Target, a hydrogenase maturation protease from Betaproteobacteria: MVAARILCIGNRFVGGDDFGPRVYDTLAGMERPADVEIVDGGLAGLNLLRFLEDGRPVVFVDAVSGFASIGEITVIDGDTVARQTNGSFGHEAGLPFLLSVLPAVVDNPPPRIRLVGCEGGASDGAVLDAARLSLQLALEAG

Starting design, a 63-residue minibinder: NENEEILRRFLRELEDRKRVFGILKKKEREEGENGGETERLLELFIESFIDFLADFQRFLESQ

Folding the sequences together gives this model.
């Protein structure tokens, strides 16, 4: 049974949009509880709803814009993400739209949602820090 | 390969968008004129779908 999920968002094949995929690869190489599921979420779309329907906590990992200084890691609450317009994340309309429709399409209580974001290009150190923080947040919620 | 996986994700996304559209349209019919939030979500859905198609077109052109 899954206790929490980490969903990494980005396009692995586009420079400047691979932060989430890099964090995914880092998490895959780390020791972690077997009940924390790590997902390569690609471009955040409605195909991710299946990971949000069982009420278990979710941590998204994505590039952000307008939240911090270049290279900094920040934690953003899911409600804040849902209120954003396009351009604040590394993808058009993906994650804010997904989180906006979630209450209308799921019958269960919504999961606790947070996002671990990195502003601008990410160093290898920032990727490792984001992986550790994402896991910490997932375990705290569980 | 990577291109096949990206295409599979595109097709899955289309299936999920059809499902969500059906849910929202059913809610709109059931709520009638009292369903302003559902109407707003349908407008966002259409805008998001147009953006999704543009992203997919850019992917295909980059290949």
């Amino acid at each position: 049974m899954v206790a929490a999920r980490i969903l990494c968002i980005g396009n692995r094949f586009v420079g400047g949009d691979d932060f989430g995929p890099r964090v995914y690869d880092t998490l895959a190489g780390m020791e972690r509880p077997a009940d924390v599921e790590i997902v390569d979420g690609g471009l955040a779309g409605l195909n991710l709803l299946r990971f949000l329907e069982d009420g278990r906590p979710v941590v998204f990992v994505d590039a952000v814009s307008g939240f911090a200084s270049i290279g900094e890691i920040t934690v953003i609450d899911g409600d804040t993400v849902a209120r954003q317009t396009n351009g604040s994340f590394g993808h058009e309309a993906g994650l804010p739209f997904l989180l906006s429709v979630l209450p209308a399409v799921v019958d269960n209580p919504p999961p606790r949602i947070r996002l671990v974001g990195c502003e601008g290009g990410a160093s290898d150190g920032a990727v490792l820090d984001a992986a550790r923080l994402s896991l910490q947040l997932a375990l705290e919620a569980g | 390969n990577e291109n096949e996986e990206i295409l599979r994700r595109f097709l899955r996304e289309l299936e999920d968008r059809k499902r969500v559209f059906g849910i929202l349209k059913k809610k709109e019919r059931e709520e009638g004129e009292n369903g302003g939030e559902t109407e707003r979500l349908l407008e966002l859905f259409i805008e998001s779908f147009i953006d999704f198609l543009a992203d997919f077109q850019r992917f295909l052109e980059s290949q």

The site combines helices and loops of the target. The helices supply a hydrophobic surface that includes Leu46, Phe97, Val101 and Val105, along with the polar Asn47. The loops supply Phe13, the stretch from Gly41 to Gly45, and the acidic Glu53 and Glu92. The binder meets this surface with two helices, helix 1 lying over Leu46 and Asn47 and helix 2 over Phe97. All structures and binding effects described here are model predictions, and none is an experimental measurement.

The first variant, R17I, is a poorer predicted binder than the starting design. Arg17 in binder helix 1 packs against the target's Leu46, as the long aliphatic stem of an arginine often can. Isoleucine is more hydrophobic, but it is shorter and branches near the backbone, so it may lack the reach. This explanation is tentative because the variant cannot be placed on the target with confidence. The starting design remains the running best.

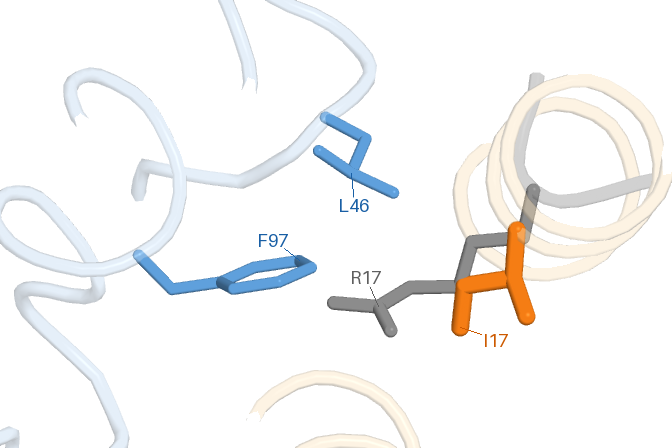
The R17I edit with target Leu46 and Phe97, showing the old side chain in gray, the new one in orange and target residues in blue. The close-ups each come from a single predicted structure, whose polar contacts are dashed; the description keeps to bonds found in a majority of the models.

With D51A, computed binding goes up sharply. Asp51 in binder helix 2 holds a negative charge close to the target's Glu92, whereas the small, neutral alanine packs against that glutamate. New contacts also form elsewhere: binder Arg9 and Asp55 hydrogen-bond to the backbone of target Gly41 and Glu92, respectively, and binder Phe52 packs on Gly45. Removing the repulsion probably lets both helices settle against the target's loops. This variant becomes the running best.

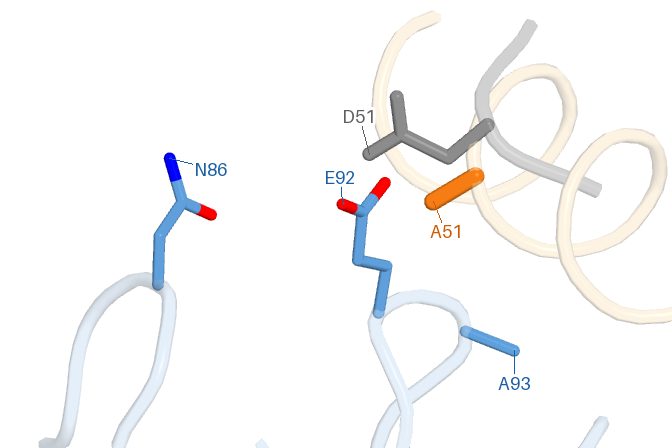
The D51A edit with target Asn86, Glu92 and Ala93.

F59L is predicted to strengthen binding. Near the end of binder helix 2, Phe59 touches the target's Asn11 and Leu43, while leucine keeps Leu43 and trades Asn11 for Phe13. Binder Phe52 gains contact with Leu43 and Ala44, and binder Asp55 with Leu43, although binder Ser62 loses a hydrogen bond to Asn11. A smaller hydrophobic side chain seems to let the helix fit more closely around Leu43. The edit is carried forward, making D51A/F59L the running best.

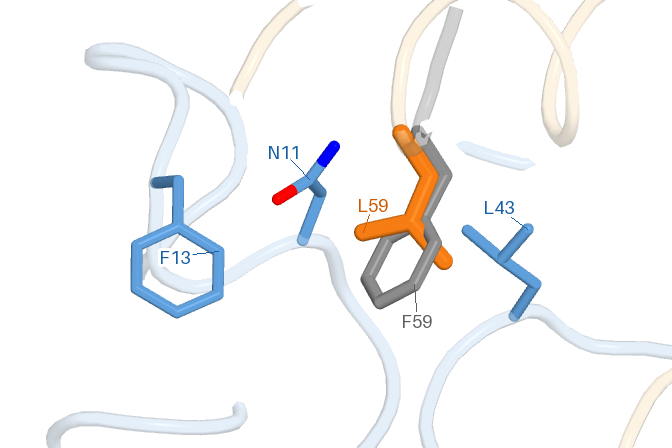
The F59L edit with target Asn11, Phe13 and Leu43.

E2N leaves computed binding essentially unchanged. In the running best, Glu2 at the start of binder helix 1 only grazes the target's Phe13, and asparagine does the same. So faint a contact appears indifferent to the loss of charge, and the edit is not kept.

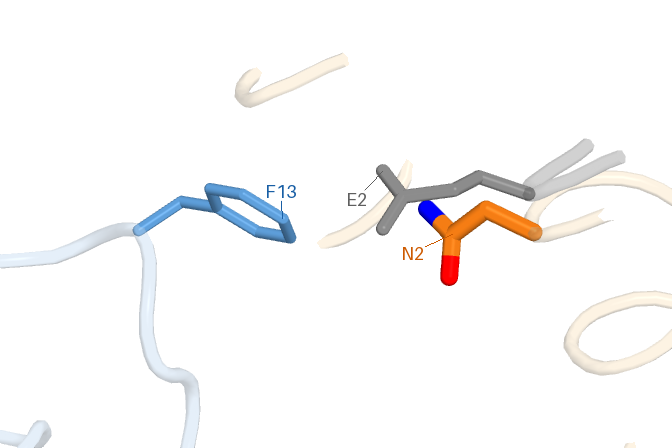
The E2N edit with target Phe13.

E2D also makes no appreciable difference to predicted binding. Aspartate retains the charge of binder Glu2 on a shorter side chain and has no consistent contact with the target. Together, the two edits suggest that the brush with target Phe13 contributes little. Glu2 stays.

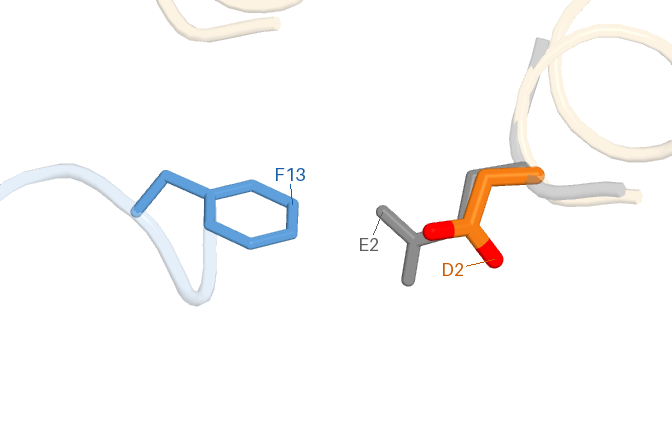
The E2D edit with target Phe13.

The V20F variant is a much poorer predicted binder. Val20 in binder helix 1 rests against the target's Leu46 and Val105, a compact hydrophobic side chain between two others. The model finds no reliable placement for the phenylalanine variant, so its contacts are unknown. A likely reason is that the ring needs more room than this space offers, however suitable its chemistry. Valine is retained.

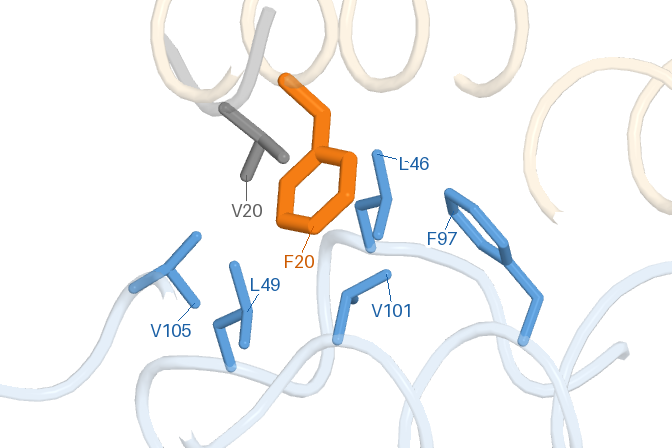
The V20F edit with target Leu46, Leu49, Phe97, Val101 and Val105.

Computed binding goes down steeply with R19A. Arg19 in binder helix 1 forms a salt bridge with the target's Glu53, and alanine, having neither the charge nor the length, makes no stable contact. Farther along the helix, binder Arg9 loses its hydrogen bonds to the backbone of target Asp40 and Gly41, and binder Arg12 leaves Asn47. The salt bridge may therefore help position the whole helix. The edit is discarded.

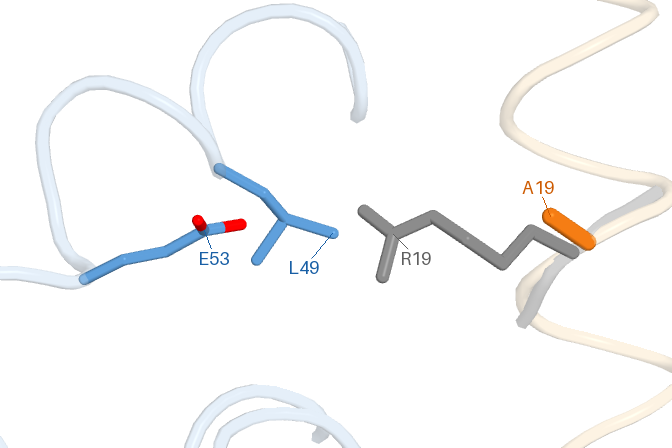
The R19A edit with target Leu49 and Glu53.

R9E is predicted to weaken binding. Arg9 in binder helix 1 hydrogen-bonds to the backbone of target Asp40 and Gly41, a role that suits a side chain able to donate to carbonyl oxygens. Glutamate cannot donate in this way and has no lasting contact with the target. Binder Arg12 also loses its packing on Arg50, and binder Phe52 on Ala44. The missing hydrogen bonds plausibly explain the decline, and Arg9 is kept.

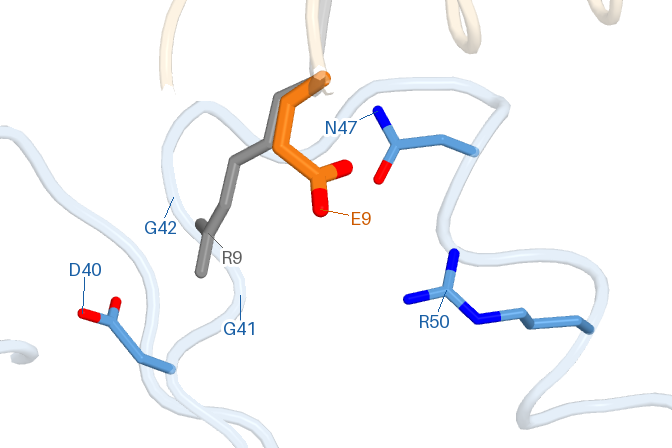
The R9E edit with target Asp40, Gly41, Gly42, Asn47 and Arg50.

E47P gives a better predicted binder. Neither glutamate nor proline at this position in binder helix 2 makes steady contact with the target. Across in helix 1, Val20 shifts from target Val105 to Val101, and Leu24 loses contact with Val101. Proline often bends a helix and might adjust the binder's shape, but the contacts do not explain the gain. The running best is now E47P/D51A/F59L.

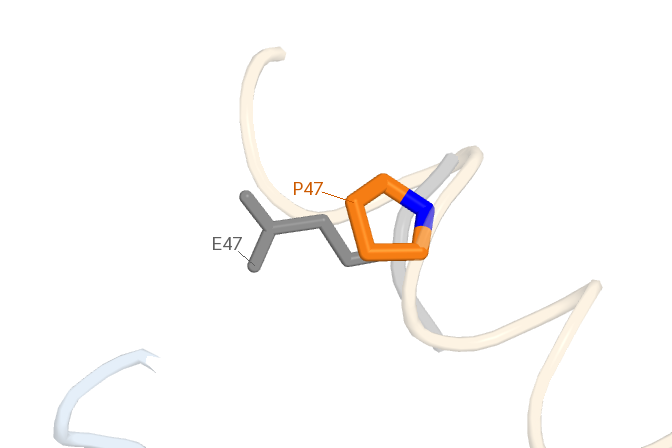
The E47P edit, with no target residue close enough to be drawn.

With R58A, computed binding holds about level. Arg58 in binder helix 2 forms a salt bridge with target Glu92 in the starting design, but in the running best it merely skims Asn11 and His91. Alanine still brushes Asn11, so there is apparently little left to lose. The edit is not adopted.

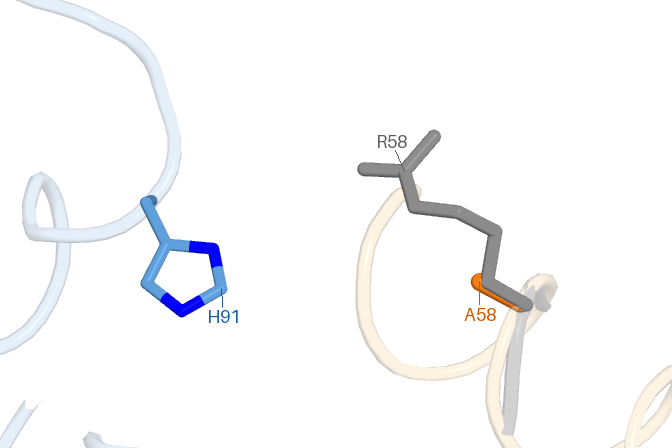
The R58A edit with target His91.

E13V is predicted to weaken binding greatly. Glu13 in binder helix 1 packs on the target's Gly45 and Leu46 and hydrogen-bonds to the backbone of Leu46 and Asn47, as well as to the Asn47 side chain. A carboxylate is well suited to exposed backbone NH groups near the start of a helix. Valine only packs on Asn47. Binder Arg9 also loses its backbone hydrogen bonds and binder Phe52 leaves Ala44, while new contacts from binder Val20 to Val105 and Ser62 to Asn11 do not compensate. The glutamate looks like a polar anchor, and it stays.

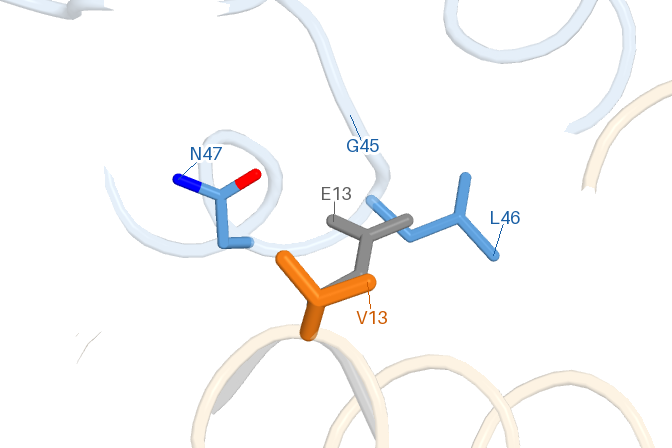
The E13V edit with target Gly45, Leu46 and Asn47.

Predicted binding is about the same after D55N. Asp55 in binder helix 2 packs on the target's Leu43, and the similarly shaped asparagine does likewise. Binder Leu59 picks up contact with Phe13 and binder Ser62 a hydrogen bond to Asn11, without a clear benefit. Removing a negative charge evidently need not help, perhaps because this one no longer presses on target Glu92 in the running best. Asp55 remains.

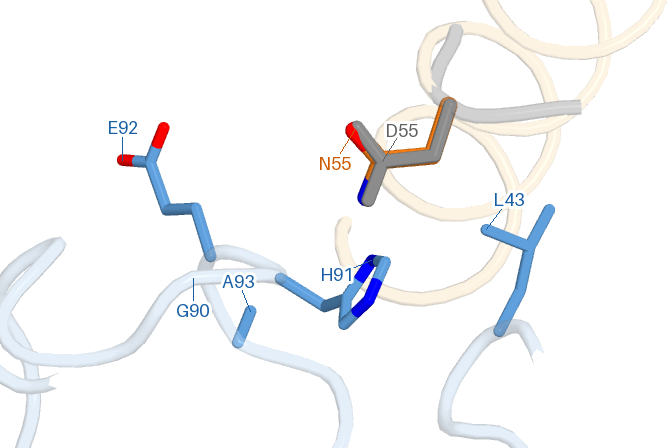
The D55N edit with target Leu43, Gly90, His91, Glu92 and Ala93.

E13Y makes a far poorer predicted binder. Tyrosine at binder position 13 packs on the target's Gly45, Leu46 and Asn47, but forms none of the glutamate's hydrogen bonds. Binder Ser62 gains a hydrogen bond to Asn11, and binder Phe52 loses Ala44. Small valine and large tyrosine share the loss of the hydrogen bonds at this position, which suggests that covering the surface cannot replace satisfying its polar groups. The running best is unchanged.

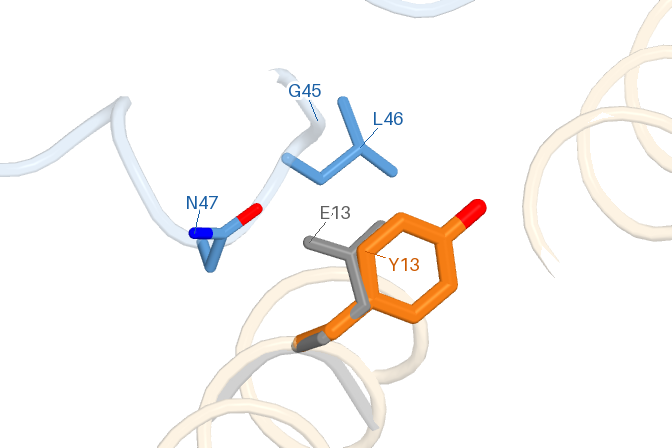
The E13Y edit with target Gly45, Leu46 and Asn47.

S48Y sends computed binding down by a wide margin. Ser48 in binder helix 2 sits against the target's Phe97, and tyrosine keeps that contact while reaching Ala93. Helix 1, however, rearranges: Asp16 gains packing and a backbone hydrogen bond at target Asn47, but Arg12 loses Asn47 and Arg9 loses its bonds to Asp40 and Gly41. The bulky ring probably props the binder into a less favorable position. Serine is retained.

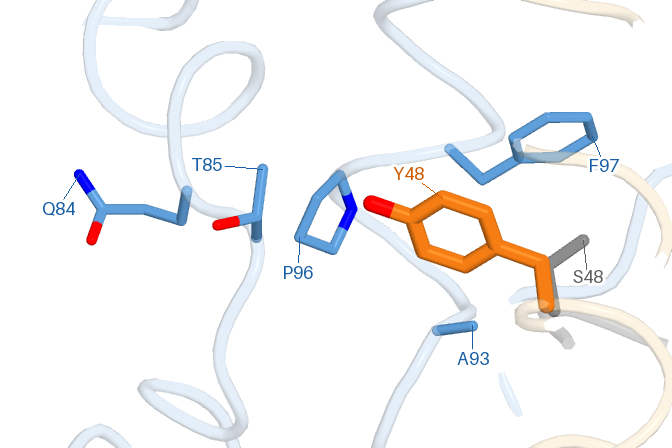
The S48Y edit with target Gln84, Thr85, Ala93, Pro96 and Phe97.

R17I, now made on E47P/D51A/F59L, is again predicted to weaken binding. Where binder Arg17 packs on the target's Leu46, isoleucine makes only glancing contact. Binder Val20 gains Val105 and binder Ser62 a hydrogen bond to Asn11, but these do not offset the change. The result supports the inference that reach matters more than hydrophobicity here, and the edit is set aside.

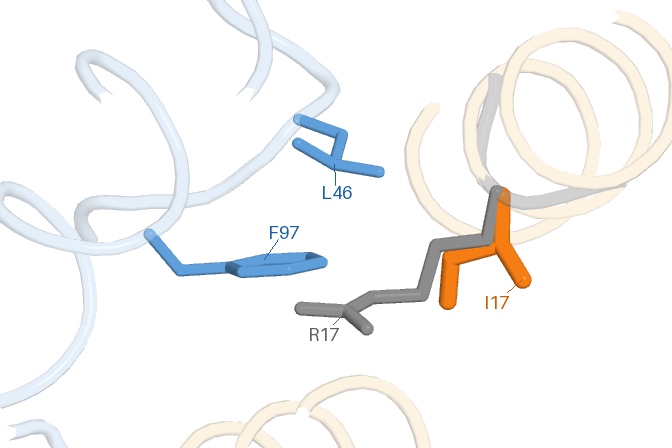
The R17I edit with target Leu46 and Phe97.

E61A has no notable effect on computed binding. At the end of binder helix 2, neither Glu61 nor alanine engages the target consistently, which fits the neutral outcome. The edit is not kept.

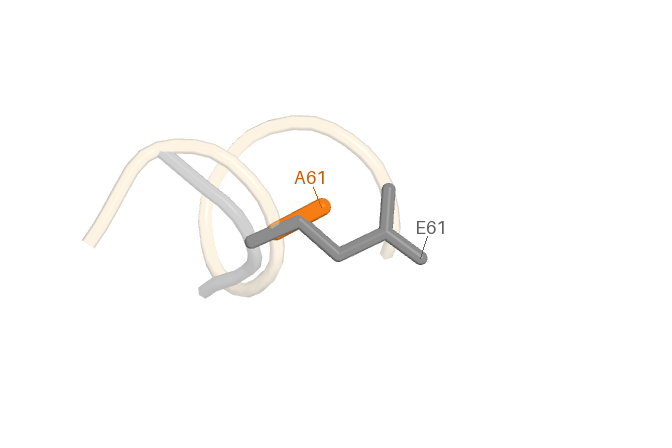
The E61A edit, with no target residue close enough to be drawn.

The best design overall is E47P/D51A/F59L, a far better predicted binder than the start, with a confidently modelled interface.

Final design: NENEEILRRFLRELEDRKRVFGILKKKEREEGENGGETERLLELFIPSFIAFLADFQRLLESQ

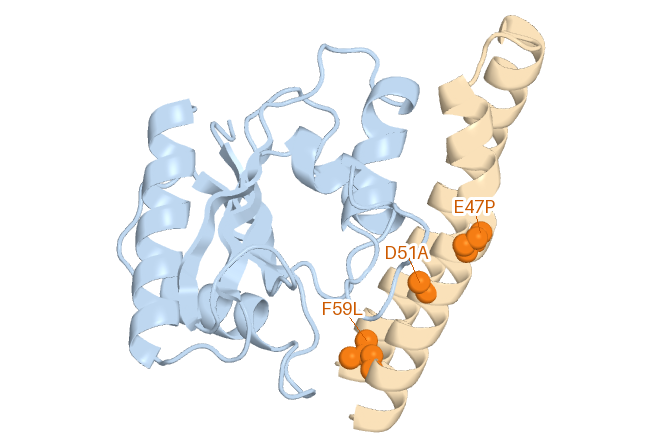
The final complex, with the target in pale blue, the binder in pale orange and side chains that differ from the start as orange spheres.

Against this target, the predictions favor a binder whose first helix is held by specific polar contacts. These are a carboxylate at binder position 13 for the target's Leu46 and Asn47, an arginine at 19 for Glu53, and an arginine at 9 for the backbone of Asp40 and Gly41. Target Leu46 is best served, among the residues tried, by a long side chain at binder position 17 and a compact hydrophobic one at 20.

On the second helix, the predictions favor a small residue at 48 against target Phe97, a small neutral one at 51 near Glu92, and leucine over phenylalanine at 59 beside Leu43. Binder Leu41, Leu44, Phe45, Phe52 and Phe56 complete the modelled hydrophobic face, though no variant tests them. Proline at 47 is favored for reasons that remain unclear, and positions 2, 55, 58 and 61 tolerate the edits tried. The features predicted to weaken binding, and so to be avoided, are a negative charge crowding target Glu92, aromatic bulk at binder positions 20 and 48, and any trade of the first helix's hydrogen bonds or salt bridge for packing alone.